Side-chain substitutions in an antibody Fv against a DUF6950 domain-containing protein

The target was a DUF6950 domain-containing protein: MAGVITAAEVLDAAFDEMGGPFGWEGQSDCSATACAAWRRLTGIDLMAGLRGLYANRAEALALIRSRGGFTPMWRLQAASWGLREGREATGAIGVIHVDGERYRVLGLCMRPGLWVAKSLTGAAVCPATVEACWNA

The starting Fv, numbered sequentially along each chain, was: VH: EVTLKESGPALVKPTQTLTLTCTFSGFSLSHNGIGIGWIRQPPGKALEWLANIQSNDQKYYNPSLKNRLTISKDTSKNQVVLTMTNMDPVDTATYYCARLRKLSFDVWGQGTMVTVSS VL: DIQMTQSPSSLSASVGDRVTITCLASEDIIIELAWYQQKPGKAPKLLIYAADILQSGVPSRFSGSGSGTDYTLTISSLQPEDFATYYCQQSYSDLLTFGGGTKVEIK

A model of the two together, with the target as the first chain:
Amino acid sequence: MAGVITAAEVLDAAFDEMGGPFGWEGQSDCSATACAAWRRLTGIDLMAGLRGLYANRAEALALIRSRGGFTPMWRLQAASWGLREGREATGAIGVIHVDGERYRVLGLCMRPGLWVAKSLTGAAVCPATVEACWNA
Amino acid sequence: EVTLKESGPALVKPTQTLTLTCTFSGFSLSHNGIGIGWIRQPPGKALEWLANIQSNDQKYYNPSLKNRLTISKDTSKNQVVLTMTNMDPVDTATYYCARLRKLSFDVWGQGTMVTVSS
Amino acid sequence: DIQMTQSPSSLSASVGDRVTITCLASEDIIIELAWYQQKPGKAPKLLIYAADILQSGVPSRFSGSGSGTDYTLTISSLQPEDFATYYCQQSYSDLLTFGGGTKVEIK
């Protein structure tokens, strides 16, 4: 379905999917919830094939290592859907560095430089630098 | 349709504890990314935030009042309760509950006027 | 505690005028700002959230802008039903604060 994704639609999807408790069972972590929100916006299910491969933090980290790291894993996953890495734009999904944090997360772009991602307490709007991102 | 309604006493004596209940419908606090906040407004004055409770049971209080405030929820009854201890005439205000979603209060109750007088 | 300084505290305007209301935060709130309209005897109504996103059902003559510490509500062509008091509110900190309000009166 083609169309321009708005910041309001991104916030609706993100807050609905990311607002619950955090867990590593495969449905409530930062990556799973970002993918669920993006599926609502685009119809693309980037978690396809990863569900059921982890049920806790240690297994999630092992999965990431087996795919060459967080960013390489998401590049491979996006490539399997025929997605080309693009520039950040409203509605993109991406691997980001949240300003002031040392780790990477998967988030959704509200506008260049400003992303929404899952924190331990729910969805958070955060300034961030994109490492890799994809548009539908 | 999303609605919220405040209930509690219209008159409270100084030093007493105020208990207000927010009853809502059209949504549930079992849903992700939703909270309930309490806001008051003294007659002719600005809005003042009191407290929030989120669906994940995170609670936040106005720091100037936090020793006097307690917020709790009963998700099965679609209710949020605010208590405020040691009431004083300066606490006379209209008290609102409102739904917190996407960083803002998107739906408000009609408000309930609470007068603190001996 | 993040202080919200709203200005002006009141203004008089005519129907059709462009009206601008300003909110200054004491620290960067990263677009986590909402605007509310309140008429006498009524509960506030959300107009704008996340600094510039119009709430559903709000007329397009309302717009928000700003970043960092400086935020603005604009009414492009004032209508009779727009005479009200307007409040900004930050949600960047978990300890929410409202501005002092701006009363918009008919000239």
């Amino acid at each position: 379905m083609a169309g321009v994704i708005t910041a309001a639609e991104v916030l609706d999807a993100a807050f609905d999917e990311m607002g619950g408790p955090f867990g590593w069972e495969g449905q409530s972590d930062c990556s799973a919830t970002a993918c669920a929100a993006w599926r609502r916006l685009t119809g693309i299910d980037l978690m396809a094939g990863l569900r059921g491969l982890y049920a806790n933090r240690a297994e999630a980290l092992a999965l990431i290592r087996s795919r060459g790291g967080f960013t390489p894993m998401w590049r491979l996953q996006a490539a399997s859907w025929g997605l080309r890495e693009g520039r950040e734009a409203t509605g993109a999904i991406g691997v980001i560095h949240v300003d002031g944090e040392r780790y990477r997360v998967l988030g959704l772009c509200m506008r260049p430089g400003l992303w929404v991602a899952k924190s331990l307490t729910g969805a958070a709007v955060c300034p961030a630098t994109v490492e890799a991102c994809w548009n539908a | 349709e999303v609605t919220l309604k405040e209930s509690g006493p219209a008159l409270v004596k100084p030093t007493q504890t105020l208990t207000l209940t927010c009853t809502f419908s059209g949504f549930s606090l079992s849903h992700n990314g939703i909270g309930i906040g309490w806001i008051r407004q003294p007659p002719g004055k600005a809005l003042e935030w009191l407290a929030n409770i989120q669906s994940n049971d995170q609670k936040y209080y106005n720091p100037s009042l936090k020793n006097r405030l307690t917020i709790s929820k009963d998700t099965s009854k679609n209710q949020v309760v605010l208590t405020m201890t040691n009431m004083d005439p300066v606490d006379t205000a209209t008290y609102y509950c409102a739904r917190l979603r996407k960083l803002s209060f998107d739906v408000w109750g009609q408000g309930t006027m609470v007068t603190v007088s001996s | 505690d993040i202080q919200m300084t709203q200005s002006p505290s009141s203004l008089s305007a005519s129907v059709g005028d462009r009206v601008t209301i300003t909110c200054l935060a004491s620290e960067d709130i990263i677009i986590e700002l909402a605007w509310y309209q309140q008429k006498p005897g009524k509960a506030p109504k959300l107009l704008i959230y996340a600094a510039d996103i119009l709430q559903s059902g709000v007329p397009s003559r309302f717009s928000g802008s700003g970043s960092g510490t400086d935020y603005t509500l604009t009414i492009s062509s004032l209508q009779p039903e727009d005479f009200a008091t307007y409040y900004c509110q930050q949600s960047y900190s978990d300890l929410l604060t409202f501005g002092g309000g701006t009363k918009v009166e008919i000239k």

All structures and outcomes here were predicted computationally, and none was confirmed by experiment.

Round 1 took the starting design as its template and changed heavy asparagine 56 to aspartate, heavy arginine 101 to tyrosine and light leucine 95 to proline. Asn56 had hydrogen-bonded to the backbone of target Thr121, Arg101 had formed salt bridges with target Asp12 and Asp16, and Leu95 had no consistent contact. Predicted binding was reduced. The variant could not be placed reliably, leaving the cause open.

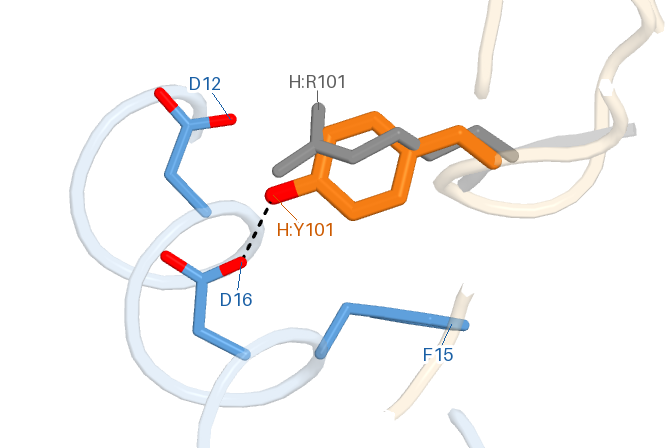
Heavy arginine 101 to tyrosine near target Asp12, Phe15 and Asp16, with the old side chain gray, the new one orange and target residues blue. In every panel, a dashed line is a polar contact in that particular model; the description keeps to bonds found in a majority of the models.

Round 2 changed only heavy asparagine 32 to alanine, in CDR-H1, where the asparagine had rested against target Gly19 and Gly20. Predicted affinity decreased sharply, and no dependable binding mode emerged. Glycines leave a loop's backbone accessible, and alanine probably lacked the reach and polarity to engage it.

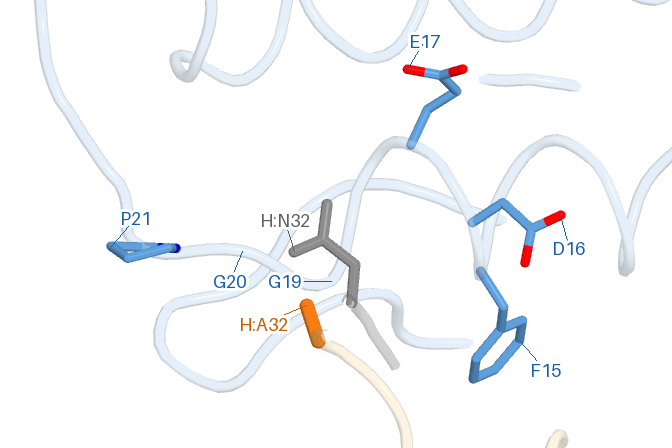
Heavy asparagine 32 to alanine beside target Gly19 and Gly20.

Round 3 changed heavy asparagine 32 to serine, heavy serine 55 to lysine and light aspartate 52 to arginine. Asn32 had met the target's glycine pair, Ser55 had grazed target Gly19, and Asp52 had formed a salt bridge with target Arg111. Predicted binding was greatly reduced. The pose was uncertain, but shortening Asn32 and bringing two arginines together were both plausible costs.

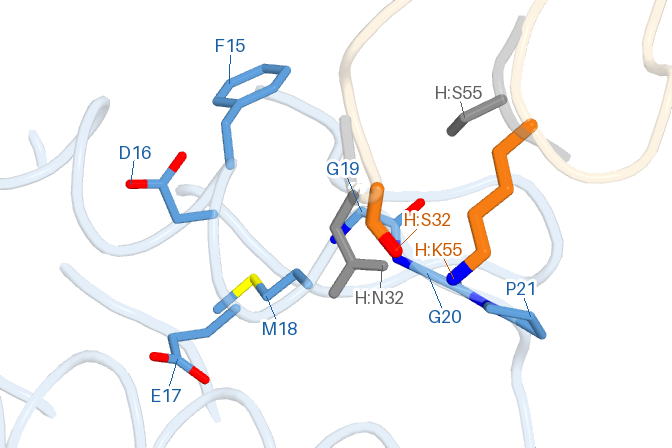
Heavy asparagine 32 to serine and serine 55 to lysine, overlaid on the template's pose near target Gly19 and Gly20.

Round 4 combined heavy asparagine 32 to alanine, isoleucine 36 to valine and arginine 101 to tyrosine. Asn32 and Arg101 had engaged the target's glycines and aspartates respectively, while Ile36 had no regular partner. Predicted affinity decreased steeply, with no trustworthy pose. The alanine had been enough for such a loss in round 2, and the other substitutions did not rescue it.

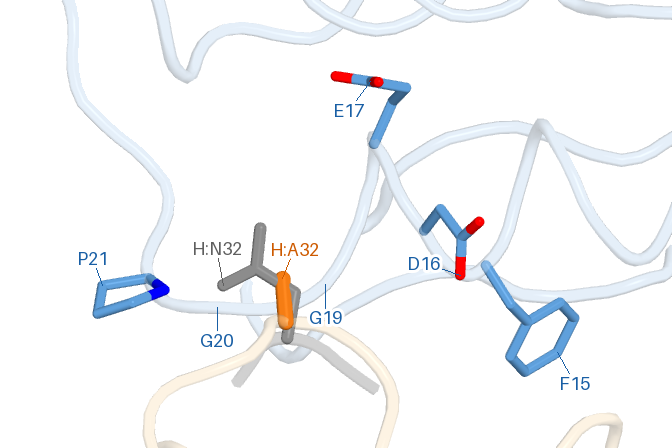
Heavy asparagine 32 to alanine, with target Phe15, Gly19 and Gly20.

Round 5 changed heavy asparagine 32 to tyrosine, glycine 33 to serine and arginine 101 to tyrosine. Gly33 had brushed target Phe15 and Gly19, Asn32 had lain against the glycine pair, and Arg101 had paired with both aspartates. Predicted binding was reduced, so the starting design remained the template. The complex was poorly defined, though a ring at heavy position 32 may have fitted the target loop badly.

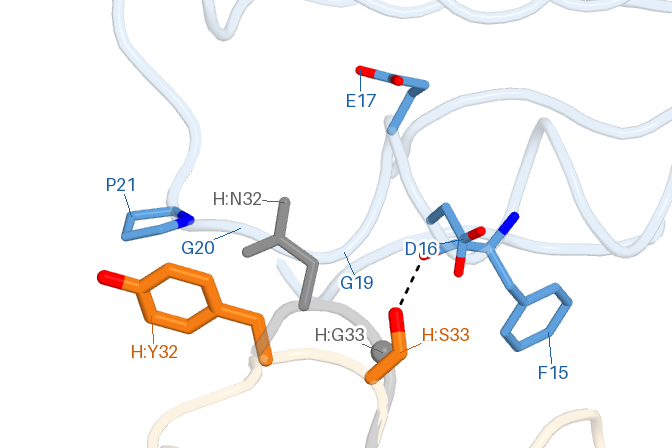
Heavy asparagine 32 to tyrosine and glycine 33 to serine near target Phe15, Gly19 and Gly20.

Round 6 changed heavy histidine 31 to asparagine, heavy glycine 33 to asparagine and light glutamate 32 to tyrosine. His31 had no persistent contact, Gly33 had skimmed target Phe15 and Gly19, and Glu32, in CDR-L1, had just reached target Val125. Predicted binding was greatly improved, and this became the template.

Heavy Asn33 now lay against target Phe15, and light Tyr32 covered target Val125 while hydrogen-bonding to its backbone. Heavy Asn31 made no lasting contact. Tyrosine suits a strand offering both a nonpolar side chain and a free backbone group. The gain probably came from filling out marginal contacts, although no substitution was tested alone.

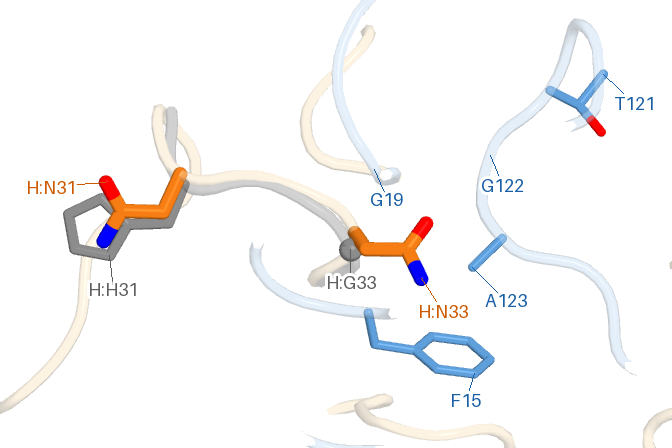
Heavy glycine 33 to asparagine and histidine 31 to asparagine near target Phe15, Gly19 and Ala123.

Round 7 changed heavy asparagine 32 to histidine, heavy arginine 101 to serine and light isoleucine 30 to tryptophan. In this template Asn32 touched both target glycines and hydrogen-bonded to the Gly20 backbone, Arg101 kept its salt bridges, and Ile30 sat against target Pro127. Predicted affinity decreased greatly. No reliable pose resulted; either new ring may have been too bulky for the loop it faced.

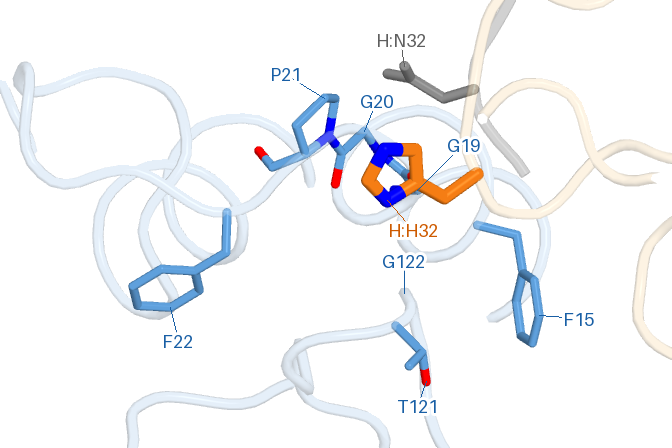
Heavy asparagine 32 to histidine, overlaid on the template's pose near target Gly19, Gly20 and Thr121.

Round 8 changed light tyrosine 32 to tryptophan, tyrosine 49 to threonine and isoleucine 53 to tyrosine. Tyr32 had held target Val125, while framework Tyr49 had met target Leu11 and Ile53 had met target Ala7 and Ala8. Predicted binding was strongly reduced, and the placement became uncertain. Possible causes included losing the Tyr32 hydroxyl, uncovering Leu11 and crowding the helical alanines.

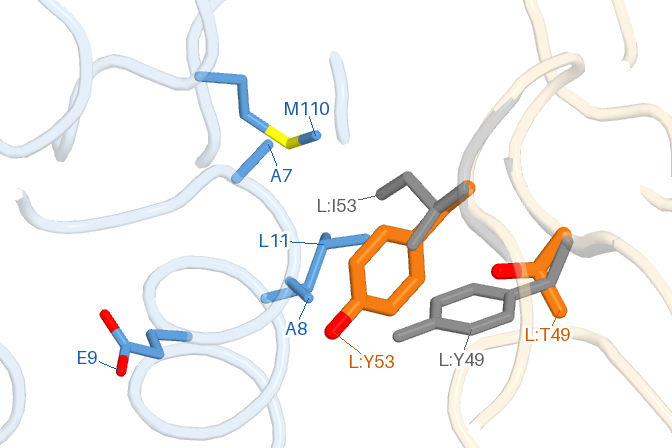
Light isoleucine 53 to tyrosine and tyrosine 49 to threonine, overlaid on the template's pose near target Ala7, Ala8 and Leu11.

Round 9 changed heavy arginine 101 to lysine, light tyrosine 32 to phenylalanine and light tyrosine 49 to glycine. Their target partners had been the two aspartates, Val125 and Leu11, respectively. Predicted affinity decreased markedly, without a credible pose. Phenylalanine cannot supply tyrosine's hydrogen bond and glycine has no side chain to cover a leucine, so both may have contributed.

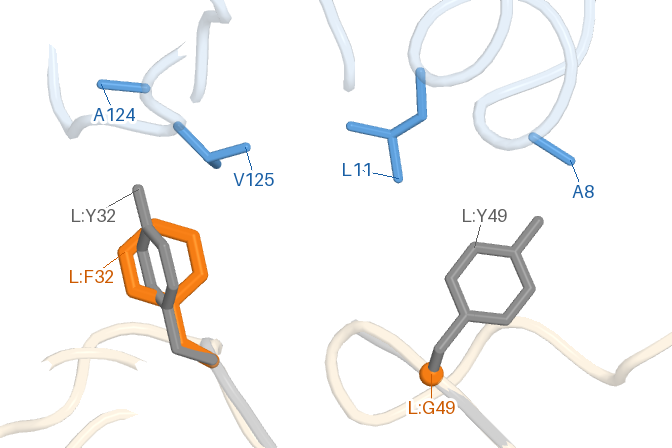
Light tyrosine 32 to phenylalanine and tyrosine 49 to glycine, overlaid on the template's pose near target Leu11 and Val125.

Round 10 changed heavy asparagine 32 to glutamine, light isoleucine 30 to aspartate and light tyrosine 32 to serine. These had contacted the target's glycine pair, Pro127 and Val125, respectively. Predicted binding was far weaker. The new contacts could not be established, but small polar residues probably suited the proline and valine poorly, and glutamine may have carried its amide too far.

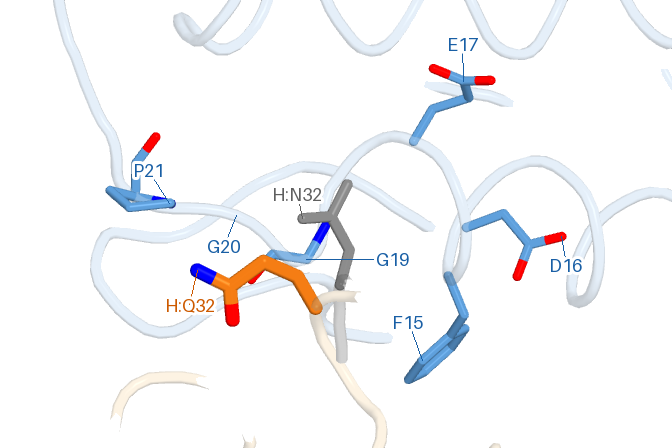
Heavy asparagine 32 to glutamine, overlaid on the template's pose near target Gly19 and Gly20.

Round 11 changed heavy glutamine 54 to arginine, at a CDR-H2 position without a consistent target contact. Predicted affinity increased, and the substitution joined the template. Arg54 had no regular partner either, and heavy Asn32 lost its packing against target Gly19, so these contacts did not explain the gain.

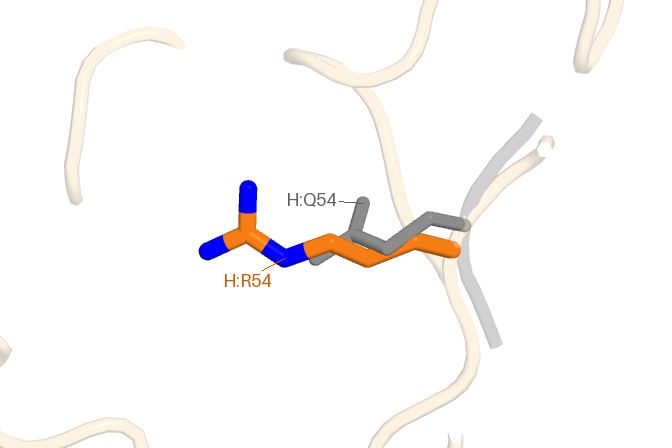
Heavy glutamine 54 to arginine, with no target residue close enough to draw.

Round 12 changed light isoleucine 30 to methionine, tyrosine 32 to alanine and isoleucine 53 to aspartate. Ile30 had touched target Pro127, Tyr32 target Val125, and Ile53 target Ala7 and Ala8. Predicted binding was severely reduced, and the pose was unresolved. Removing the ring and setting a charge against nonpolar helix residues were likely liabilities.

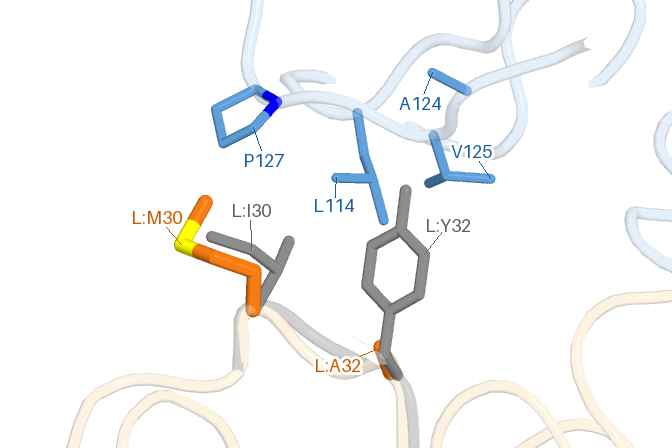
Light isoleucine 30 to methionine and tyrosine 32 to alanine, overlaid on the template's pose near target Val125 and Pro127.

Round 13 changed light isoleucine 31 to valine, where the isoleucine had spanned target strand residues Leu114 and Val125. Predicted binding was essentially unchanged, and the template kept isoleucine. Val31 retained only Leu114, suggesting that the extra reach to Val125 added little.

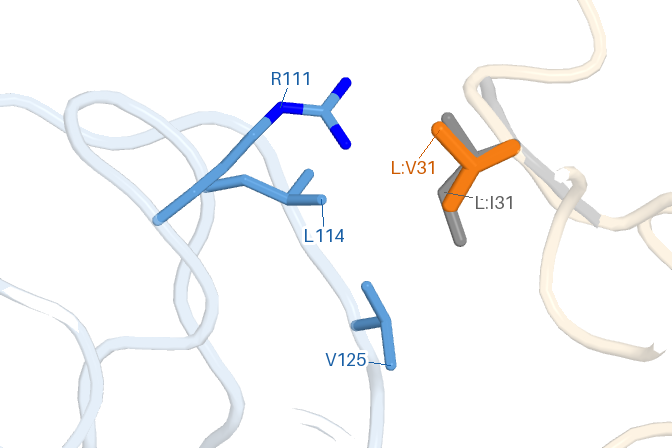
Light isoleucine 31 to valine near target Arg111, Leu114 and Val125.

Round 14 changed heavy asparagine 33 to aspartate, heavy arginine 101 to lysine and light tyrosine 32 to phenylalanine. Asn33 had nestled among target Phe15, Gly122 and Ala123, hydrogen-bonding to the Phe15 and Ala123 backbones. Arg101 had bridged the aspartates, and Tyr32 had bonded to Val125. Predicted affinity decreased sharply.

Asp33 made only glancing contacts, Lys101 held none, and Phe32 touched Val125 without the hydrogen bond. Heavy Asn31 also lost a bond to the target Asp16 backbone, and light Ile31 left Val125. These conservative-looking substitutions probably cost the design its directional polar interactions, though their shares could not be separated.

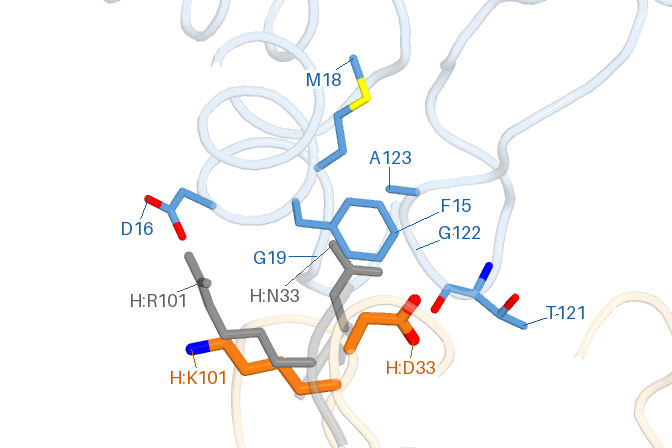
Heavy asparagine 33 to aspartate and arginine 101 to lysine near target Phe15, Asp16 and Ala123.

Round 15 changed heavy asparagine 31 to aspartate. By this stage Asn31 hydrogen-bonded to the backbones of target Phe15 and Asp16 and leaned on target Gly19. Predicted binding was reduced. Asp31 disengaged, heavy Asn32 and Asn33 lost hydrogen bonds to target Gly19 and Ala123 respectively, and heavy Arg101 lost its bridge to target Asp12. A charged aspartate cannot donate hydrogen bonds to backbone carbonyls, and repulsion from the acidic helix may have unsettled the neighboring contacts.

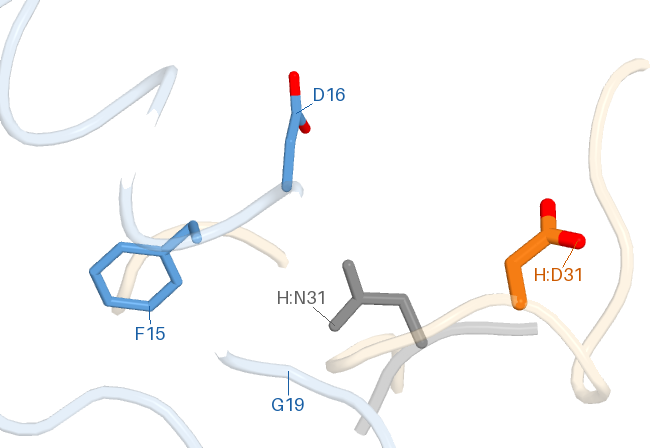
Heavy asparagine 31 to aspartate near target Phe15, Asp16 and Gly19.

Round 16 changed heavy serine 30 to threonine, glycine 35 to alanine and arginine 101 to tyrosine. Only Arg101, in CDR-H3, had engaged the target consistently, through Asp12 and Asp16. Predicted binding was improved, and all three entered the template.

Tyr101 settled against target Phe15, Thr30 grazed target Gly19, and Ala35 had no stable contact. Heavy Arg54 gained a hydrogen bond to the target Thr121 backbone, while heavy Asn31 lost its bond to Asp16. Aromatic packing may have compensated for the salt bridges. The same tyrosine had accompanied losses in rounds 1, 4 and 5, so the template or the companion substitutions evidently mattered.

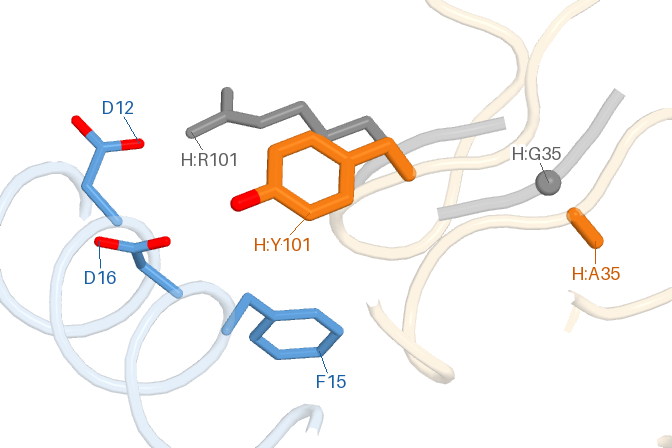
Heavy arginine 101 to tyrosine and glycine 35 to alanine, with target Asp12, Phe15 and Asp16.

Round 17 changed heavy asparagine 33 to arginine, heavy tyrosine 101 to histidine and light aspartate 52 to glycine. Asn33 had linked the target Phe15 and Ala123 backbones, Tyr101 had rested on Phe15, and Asp52 had only faint contact with target Arg111. Predicted affinity decreased greatly, and the template was retained. The pose was unreliable, but arginine was plausibly too long for the niche Asn33 had occupied.

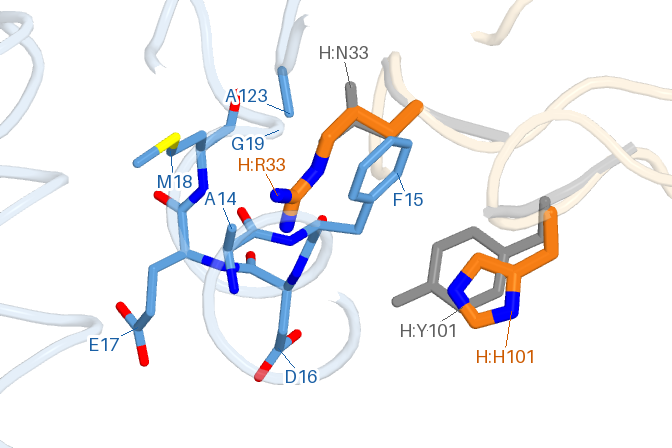
Heavy asparagine 33 to arginine and tyrosine 101 to histidine, overlaid on the template's pose near target Phe15 and Ala123.

The best design came from round 16 and also carried the substitutions of rounds 6 and 11. Its interface was confidently modelled, and its predicted binding was greatly improved over the start: VH: EVTLKESGPALVKPTQTLTLTCTFSGFSLTNNNIAIGWIRQPPGKALEWLANIRSNDQKYYNPSLKNRLTISKDTSKNQVVLTMTNMDPVDTATYYCARLYKLSFDVWGQGTMVTVSS VL: DIQMTQSPSSLSASVGDRVTITCLASEDIIIYLAWYQQKPGKAPKLLIYAADILQSGVPSRFSGSGSGTDYTLTISSLQPEDFATYYCQQSYSDLLTFGGGTKVEIK

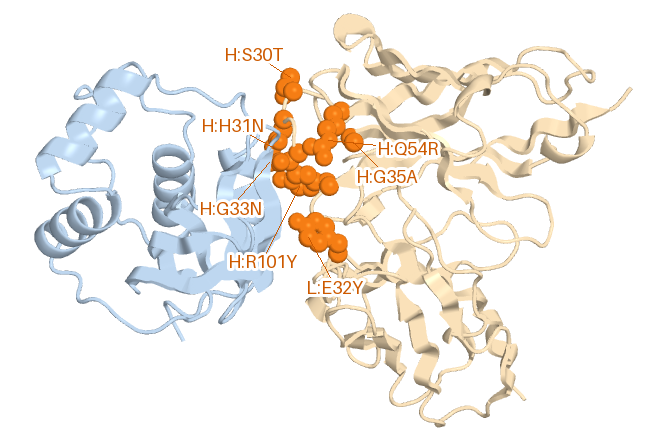
The final complex, with the target pale blue, the binder pale orange and side chains that differ from the start as orange spheres.

The predictions favored neutral amides facing the target's exposed backbone. Asparagines at heavy 31, 32 and 33 together hydrogen-bonded to target Phe15, Gly19, Thr121 and Ala123. Single substitutions supported Asn31 and Asn32, as well as heavy Arg54, which eventually reached Thr121. Heavy Tyr101, Lys102 and Leu103 surrounded target Phe15, with Lys102 also pairing with target Asp12, although positions 102 and 103 were never varied.

On the light chain, the predictions favored Tyr32 for both packing and hydrogen bonding at target Val125, and isoleucine or valine at position 31 against target Leu114. Light Ile30, Tyr49 and Ile53 supplied nonpolar surface for target Pro127, Leu11 and the Ala7 and Ala8 pair, respectively, though these three and Tyr32 were varied only in combinations. The clearest things to avoid were alanine at heavy 32 and aspartate at heavy 31. Combined substitutions also argued, less directly, against other replacements of heavy Asn32, charged residues at heavy 33, and small or acidic residues in place of light Ile30, Tyr32, Tyr49 or Ile53.